# Antibody Fv substitutions against pyridoxine/pyridoxamine 5'-phosphate oxidase

This site on pyridoxine/pyridoxamine 5'-phosphate oxidase, from the Terrabacteria group, posed a mixed chemical problem. A binder had to cover phenylalanine-rich strands while accommodating both a basic loop and an acidic helical stretch.

Target sequence: MLHVFYFTTNRSSMRVKQYINNTKACIYFCDKRFFRGVMLKGTMEVLQDNNSKEMIWQEGDTMYYSKGAIDPDYCVLKFTAESGRFYSNFKSEDLDC

Starting Fv: VH: EVKLEESGGGLVQPGGSMKLSCATSGFILELFEIDWVRQSPEKGLEWVAEIASKNFFYATYYAESVKGRFTISRDDSKRRVYLQMNTLRAEDTGIYYCTGTRWYYGFLLYWGQGTLVTVSA VL: DVVMTQTPLSLPVSLGNQASISCRSSQSLLDDDGDNQLHWYLQKPGQSPKLLIYKASNRLSGVPDRFSGSGSGTDFTLKISRVEAEDLGVYFCSQTYLAPFTFGSGTKLEIK

A model of the two together, with the target as the first chain:
Amino acid sequence: MLHVFYFTTNRSSMRVKQYINNTKACIYFCDKRFFRGVMLKGTMEVLQDNNSKEMIWQEGDTMYYSKGAIDPDYCVLKFTAESGRFYSNFKSEDLDC
Amino acid sequence: EVKLEESGGGLVQPGGSMKLSCATSGFILELFEIDWVRQSPEKGLEWVAEIASKNFFYATYYAESVKGRFTISRDDSKRRVYLQMNTLRAEDTGIYYCTGTRWYYGFLLYWGQGTLVTVSA
Amino acid sequence: DVVMTQTPLSLPVSLGNQASISCRSSQSLLDDDGDNQLHWYLQKPGQSPKLLIYKASNRLSGVPDRFSGSGSGTDFTLKISRVEAEDLGVYFCSQTYLAPFTFGSGTKLEIK
């Protein structure tokens, strides 16, 4: 489904504390190597249970979380998008989720 | 165990077409960017194309030398990525590798064993 | 495009000795996060390239500690402190600072 996105982040970050208190969110991420970026508006849910963390865990993530999926700072965000904007190579596209 | 297995290579005449397939297992393909890299004695390793994950809406990117002739695509439900190659030239001859990464890794982590494409009259 | 220049192209070495391979880029590979987007691969005969070192100096899990990477910006070095037979093959540097991703021409490490 194109409406739901999963991200990994540090549990200790100031942004995770903000999402716990207020699920309305705007997220932005970009990859300068391809001049591509995404902005989404929607609802963020912090998933802290081990099943969700294991579901999203990838072997390459060990370079960021040395204790694996049980690393205390490993955190999964579930984002349900309502709208957004995607751009690539100086072109942009509005998204209606 | 991560696996990427390329298939569909072979001999083709200049101007011809060929479709490569990459079967994947052992990782969540939907979260990965997939890149094709080719290798020849004349040019060494060359990045060919990338198809992004869902995070960048499956956007596609091509090396200038193949733009307009090659099309990368993915079918995540079948765990496969494809490279359609049209208007082939002798310069496209090489071993084609399917590679897996995530955009924030910065490097190409998983590599298949490659499939040989020979474009010769 | 970022041009990657690798030296030497051929490096004969005696087993147990040190090997050193140089890679130079046509522009800085140091990104805004402070990471050098320069990576080292080994391709053994008949195999695909395999990642050894990422972001200039970080060994991938399972890579022996006799491999070390160093450098920043435009000048990078891969060192093998005690060459073993399993280390033989072609070493490539690669940049992923900017698409299109580009590779060095390779250094063939071979027994003297």

All structures and binding effects were predicted by computation, and none was measured. The prefixes H: and L: mark the binder's heavy and light chains, and residues without a prefix belong to the target. Numbering is sequential along each chain.

## H:Ile28Lys/H:Trp103Tyr

In the starting design, H:Ile28 of CDR-H1 touched Gln58, and H:Trp103 of CDR-H3 lay across Phe29, Cys30 and Asp31. Changing them to lysine and tyrosine was predicted to impair binding. The lysine added contact with Met55, but the tyrosine lost Phe29 and Cys30, suggesting that the smaller ring covered this strand less well.

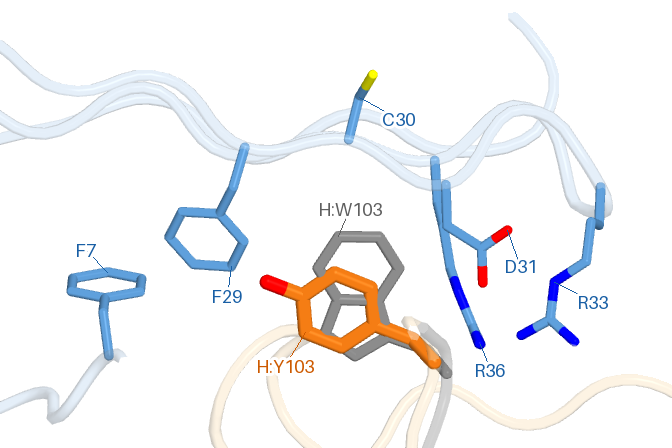
H:Trp103Tyr near Phe29, Cys30 and Asp31, with the old side chain gray, the new one orange and target residues blue. Each close-up shows one of several predicted models, with close polar atoms joined by dashes; the description keeps to bonds found in a majority of the models.

## H:Asn55Phe/L:Leu98Ile

H:Asn55 in CDR-H2 rested on Phe29, and L:Leu98 in CDR-L3 on Arg33 and Phe35. The mutant scored below the start. Its new ring also reached Phe5, Phe7 and Val38, but may have competed with its neighbors, since H:Phe56 lost Phe29 and H:Phe57 lost Phe5. The isoleucine missed Arg33, and the salt bridge from H:Arg102 to Asp61 disappeared.

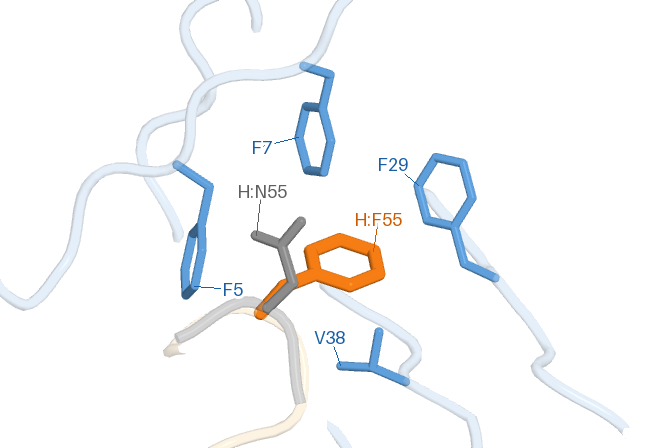
H:Asn55Phe among Phe5, Phe7, Phe29 and Val38.

## H:Ala59Phe/L:Leu98Trp

Aromatic residues replaced H:Ala59, which sat against Phe86 from CDR-H2, and L:Leu98, which touched Arg33 and Phe35. This mutant was far less likely to bind than the start, by the model. It could not be placed reliably on the target, so crowding was only a possible explanation.

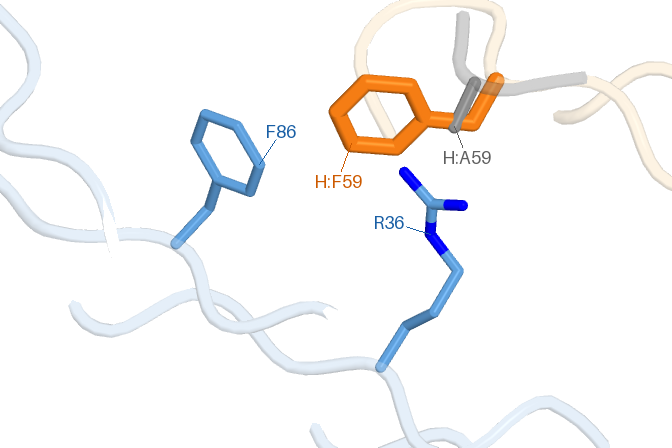
H:Ala59Phe beside Arg36 and Phe86.

## L:Ala99Asn/L:Phe101Tyr

In CDR-L3, L:Ala99 and L:Phe101 both contacted Arg33 and Phe34. Their more polar replacements were predicted to destabilize the complex. The asparagine added a hydrogen bond to the Arg33 backbone, but neither L:Tyr101 nor L:Leu98 lay against Arg33 afterward. The bond probably did not repay the lost packing.

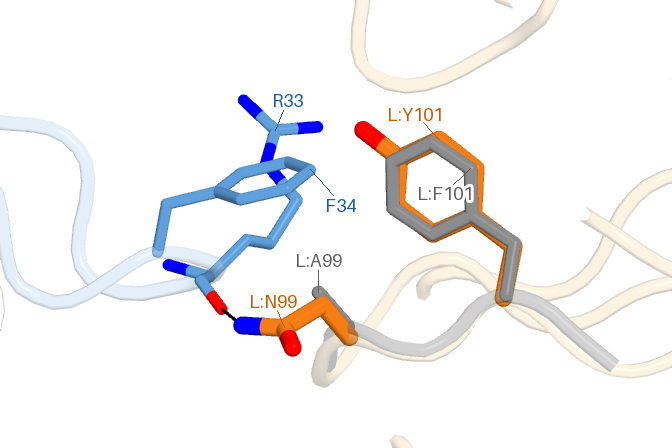
L:Ala99Asn/L:Phe101Tyr with Arg33 and Phe34.

## H:Phe56Tyr/H:Phe107Trp

H:Phe56 of CDR-H2 nestled among Phe29, Asp31, Arg36, Gly37, Val38 and Phe86, while H:Phe107 of CDR-H3 met Met63. Enlarging both put the mutant behind the start in the prediction. The tyrosine bonded to the Cys30 backbone but left Gly37, and the tryptophan found no stable partner. Either burying a hydroxyl or losing Met63 could have been costly.

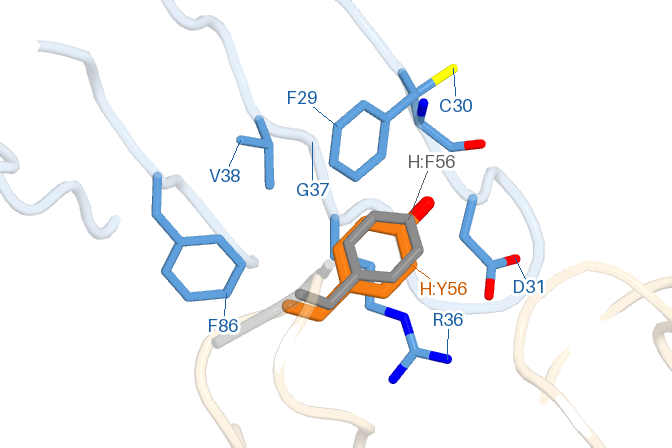
H:Phe56Tyr among Phe29, Cys30, Arg36 and Phe86.

## H:Arg102Phe/H:Tyr104His

Both CDR-H3 residues engaged Asp61, H:Arg102 by a salt bridge and H:Tyr104 by a hydrogen bond. The tyrosine also contacted Tyr64. The mutant scored below the start. Phenylalanine only grazed Gln58 and histidine only grazed Thr8, so a looser hold on the acidic helix was a likely cause.

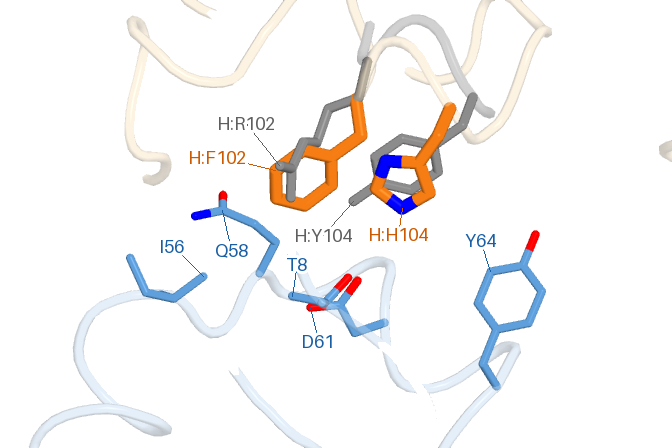
H:Arg102Phe/H:Tyr104His near Thr8, Gln58, Asp61 and Tyr64.

## H:Phe57Pro/H:Tyr110Phe

H:Phe57 in CDR-H2 covered Phe5, Val38, Phe86 and Leu95, whereas H:Tyr110 in CDR-H3 skimmed Glu59 and Gly60. These substitutions were predicted to impair binding. H:Phe110 settled against Glu59, but proline kept only Phe86. Uncovering the hydrophobic patch probably outweighed the gains.

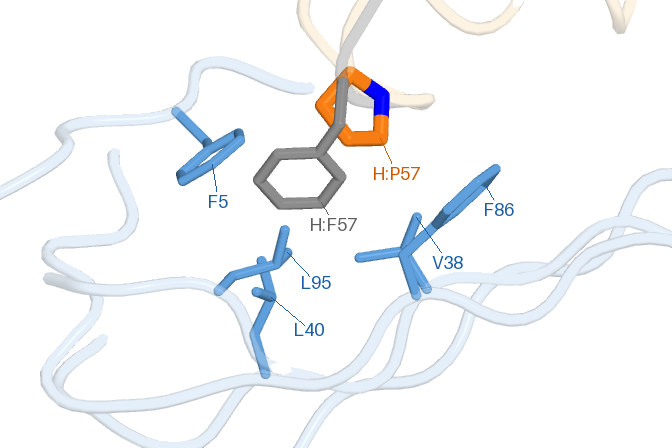
H:Phe57Pro facing Phe5, Val38, Phe86 and Leu95.

## H:Leu31Phe/H:Glu33Asp

In CDR-H1, H:Leu31 had marginal contact with Ile56 and Gln58, as did H:Glu33 with Arg36. The prediction placed this mutant behind the start. The phenylalanine met Tyr6 and Ile56, and the aspartate formed salt bridges with Arg33 and Arg36. However, the aspartate also sat near the target's Asp31, and H:Tyr104 lost Asp61 and Tyr64. Charge repulsion and those losses may have dominated.

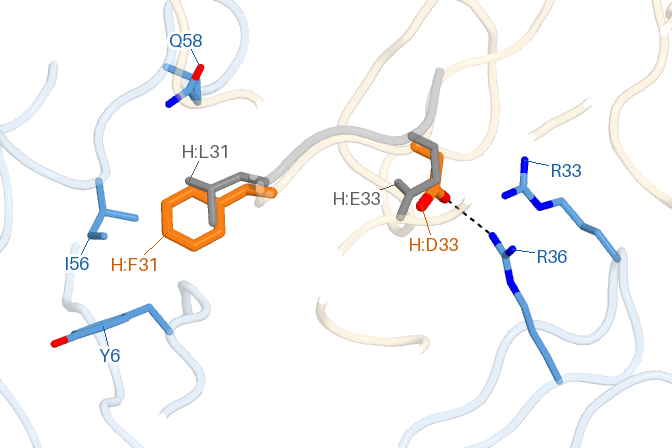
H:Leu31Phe/H:Glu33Asp with Tyr6, Arg33, Arg36 and Ile56.

## H:Gly106Thr/L:Leu60Tyr

H:Gly106 in CDR-H3 hardly reached Arg33, and L:Leu60 in CDR-L2 had no lasting target contact. The pair of substitutions was predicted to stabilize the complex, and this mutant became the running best. The threonine's backbone bonded to Arg33 and the tyrosine leaned on Glu59, while H:Ile28 shifted from Gln58 to Met55. Recruiting nearly idle positions plausibly helped, though their contributions were not separated.

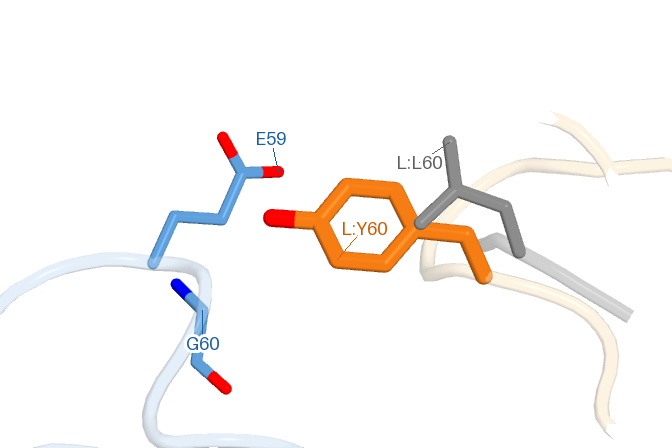
L:Leu60Tyr beside Glu59 and Gly60.

## H:Tyr104Gln/H:Leu109Phe/L:Thr96Gln

H:Tyr104 held Asp61 and Tyr64, while H:Leu109 in CDR-H3 brushed Gly60 and L:Thr96 in CDR-L3 brushed Arg33. The mutant scored far below the running best. H:Gln104 bonded to Thr8 instead, H:Phe109 pressed on Gly60, and L:Gln96 stayed peripheral. Removing the ring at H:104 may have hurt, as may the lost contacts of H:Thr106 with Arg33 and L:Leu98 with Phe35.

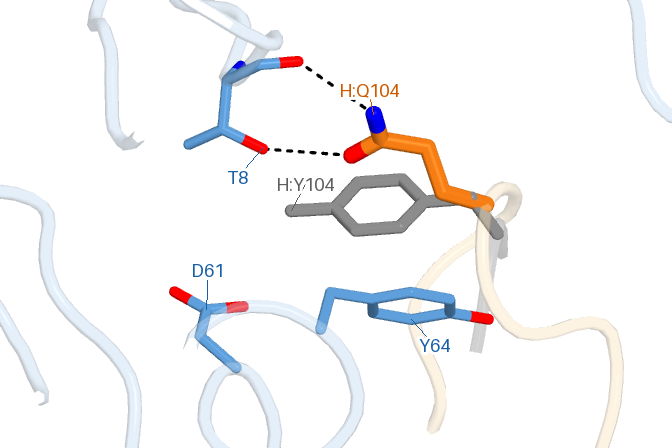
H:Tyr104Gln near Thr8, Asp61 and Tyr64.

## H:Phe32Trp/H:Phe56Leu

H:Phe32 of CDR-H1 touched Gln58, and H:Phe56 spanned the strand surface around Val38. By the model, this mutant was much less likely to bind than the running best. Tryptophan added a hydrogen bond to Gln58, but leucine retained only Phe29 and Arg36. A hydrophobic side chain without the broad, flat ring seemed insufficient there.

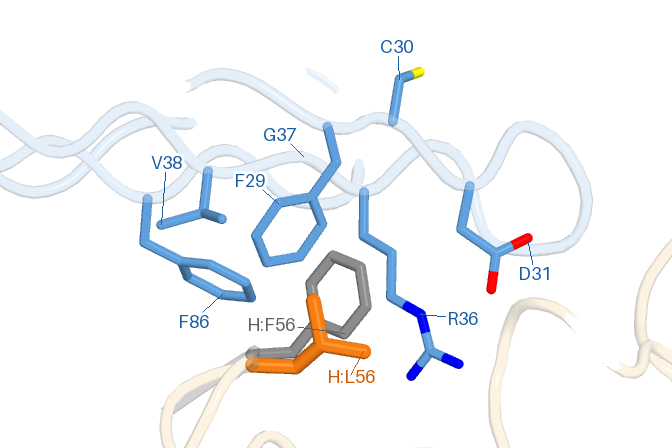
H:Phe56Leu among Phe29, Arg36, Val38 and Phe86.

## L:Tyr60Leu/L:Thr96Ser

L:Tyr60, which lay against Glu59, reverted to leucine, and L:Thr96, at the edge of Arg33, became serine. The change was predicted to destabilize the complex. The Glu59 contact vanished, while serine behaved much as threonine had. This pointed to a useful role for the tyrosine, although an effect of the serine could not be excluded.

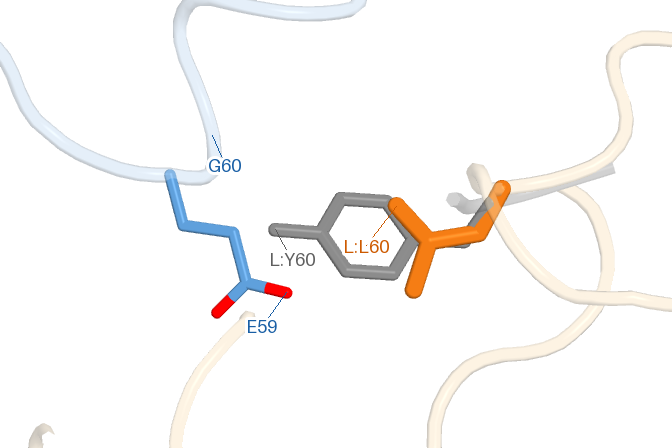
L:Tyr60Leu beside Glu59 and Gly60.

## H:Ile28Leu/H:Tyr104Trp

H:Ile28 rested on Met55, and H:Tyr104 formed hydrogen bonds with Asp61 and Tyr64. The mutant came out ahead in the prediction and became the running best. Its contacts did not readily explain this: leucine only grazed Met55, and tryptophan gave up those bonds to skim Thr8 and Tyr64. Elsewhere, H:Leu31 gained packing against Ile56.

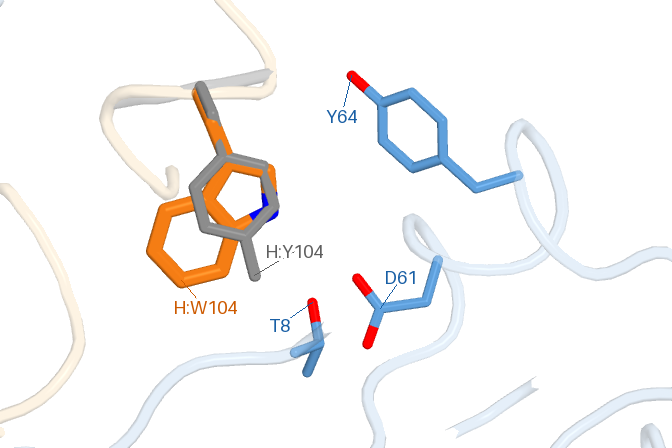
H:Tyr104Trp near Thr8, Asp61 and Tyr64.

## H:Glu50Ile/H:Tyr110Leu/L:Ser61Asn

H:Glu50 in CDR-H2 touched Phe34 and formed a salt bridge with Arg36. H:Tyr110 and, in CDR-L2, L:Ser61 lay at the fringe of the acidic helix. Together the substitutions were predicted to impair binding. Isoleucine kept Phe34, leucine grazed Gln58, and asparagine bonded to the Glu59 backbone. The lost salt bridge was a likely cost, along with the lost bond from H:Tyr61 to Ser88.

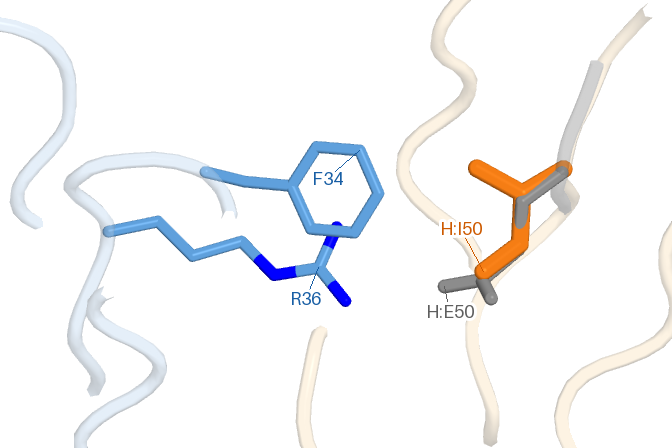
H:Glu50Ile with Phe34 and Arg36.

## L:Asp32Tyr/L:Tyr97Phe

L:Asp32 in CDR-L1 paired with the charge of Lys32, and L:Tyr97 in CDR-L3 scarcely met Arg33. The mutant scored about level with the running best and was not carried forward. Tyrosine packing against Lys32 may have compensated for the salt bridge, while L:Phe97 remained marginal.

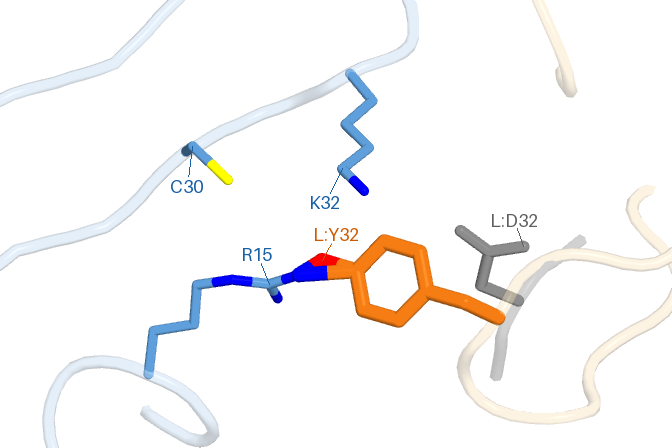
L:Asp32Tyr near Arg15, Cys30 and Lys32.

## H:Phe32Val/H:Lys54Gln/H:Phe107Leu

H:Phe32 touched Gln58, H:Lys54 of CDR-H2 bonded to the Val4 backbone, and H:Phe107 lay on Met63. These substitutions were predicted to improve binding and entered the running best. Valine and glutamine made only glancing contacts, and leucine kept Met63. The benefit may have been indirect: H:Trp103 gained Cys30 and H:Trp104 settled onto Phe7 and Thr8, although H:Thr106 lost its bond to Arg33.

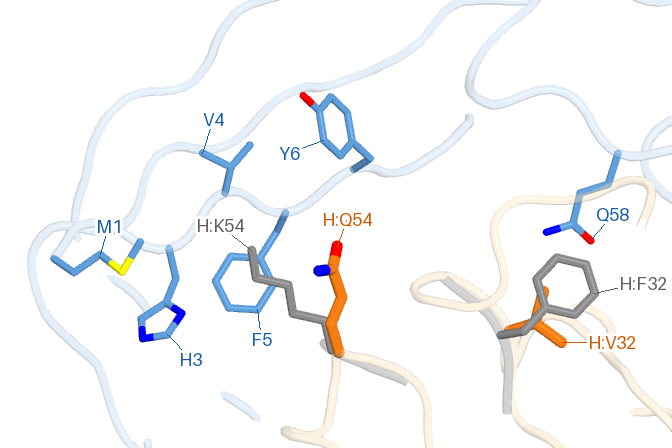
H:Phe32Val/H:Lys54Gln with Val4, Phe5, Tyr6 and Gln58.

## H:Glu30Arg/L:Asp35Asn

Neither H:Glu30 in CDR-H1 nor L:Asp35 in CDR-L1 had a consistent target partner. Replacing both acids left predicted binding about unchanged, and the running best was kept. The arginine just reached Tyr6 and the asparagine stayed unengaged, so these positions were probably too peripheral to matter much.

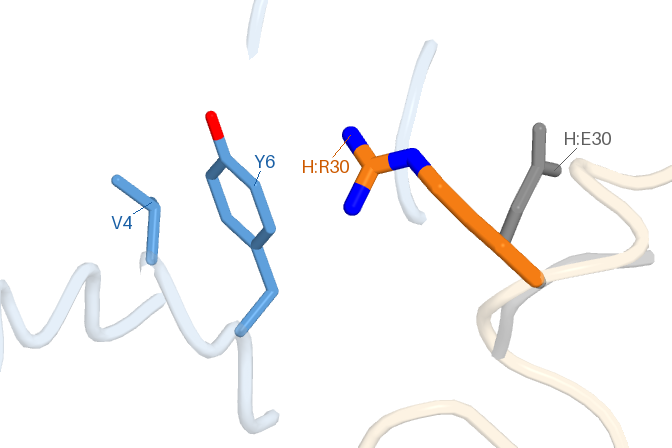
H:Glu30Arg near Val4 and Tyr6.

## H:Phe56Ala/L:Tyr54Phe

H:Phe56 still covered the strands, and the framework residue L:Tyr54 touched Met63 and bonded to its backbone. The mutant came out far behind the running best in the prediction. Alanine retained only Arg36, while L:Phe54 lost the hydrogen bond but added Tyr64. As with leucine at H:56, leaving the strands poorly covered was the likely main cost.

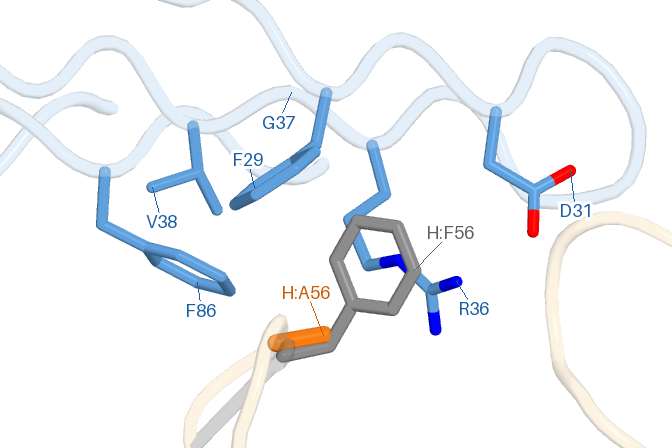
H:Phe56Ala among Phe29, Arg36, Val38 and Phe86.

## Final design and what the predictions favored

The best design carried H:Ile28Leu/H:Phe32Val/H:Lys54Gln/H:Tyr104Trp/H:Gly106Thr/H:Phe107Leu/L:Leu60Tyr. It scored far above the start, with a confidently predicted interface.

Final sequence: VH: EVKLEESGGGLVQPGGSMKLSCATSGFLLELVEIDWVRQSPEKGLEWVAEIASQNFFYATYYAESVKGRFTISRDDSKRRVYLQMNTLRAEDTGIYYCTGTRWWYTLLLYWGQGTLVTVSA VL: DVVMTQTPLSLPVSLGNQASISCRSSQSLLDDDGDNQLHWYLQKPGQSPKLLIYKASNRYSGVPDRFSGSGSGTDFTLKISRVEAEDLGVYFCSQTYLAPFTFGSGTKLEIK

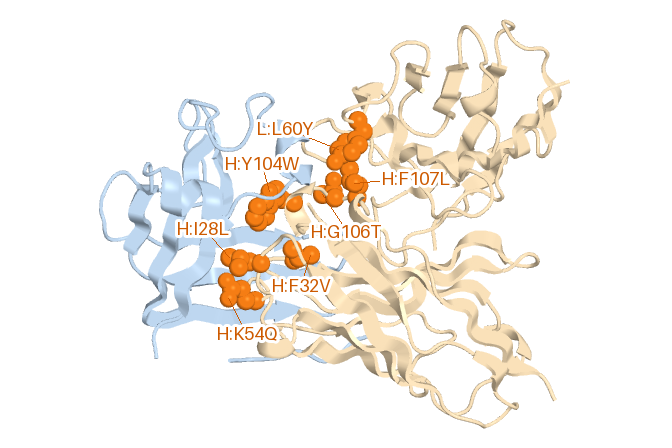
The final complex, with the target pale blue, the binder pale orange and side chains that differ from the start as orange spheres.

On the strands, the predictions favored broad aromatic cover from phenylalanine at H:56 and H:57 and tryptophan at H:103 and H:104, with a small alanine at H:59. Every mutant that replaced H:Phe56 fell behind, most sharply when the ring was removed. Around the basic loop, they favored H:Glu50 opposite Arg36 and nonpolar L:Leu98, L:Ala99 and L:Phe101 against Arg33, Phe34 and Phe35. At the acidic helix, the favored design offered H:Arg102 and H:Tyr105 to Asp61 and surrounded Met63 with H:Leu107, L:Tyr54 and L:Tyr60.

Because substitutions were always made in groups, preferences at single positions remained inferences. The predictions argued against adding bulk at H:55 or H:59, bringing an acid close to the target's Asp31, and trading established packing for an extra hydrogen bond.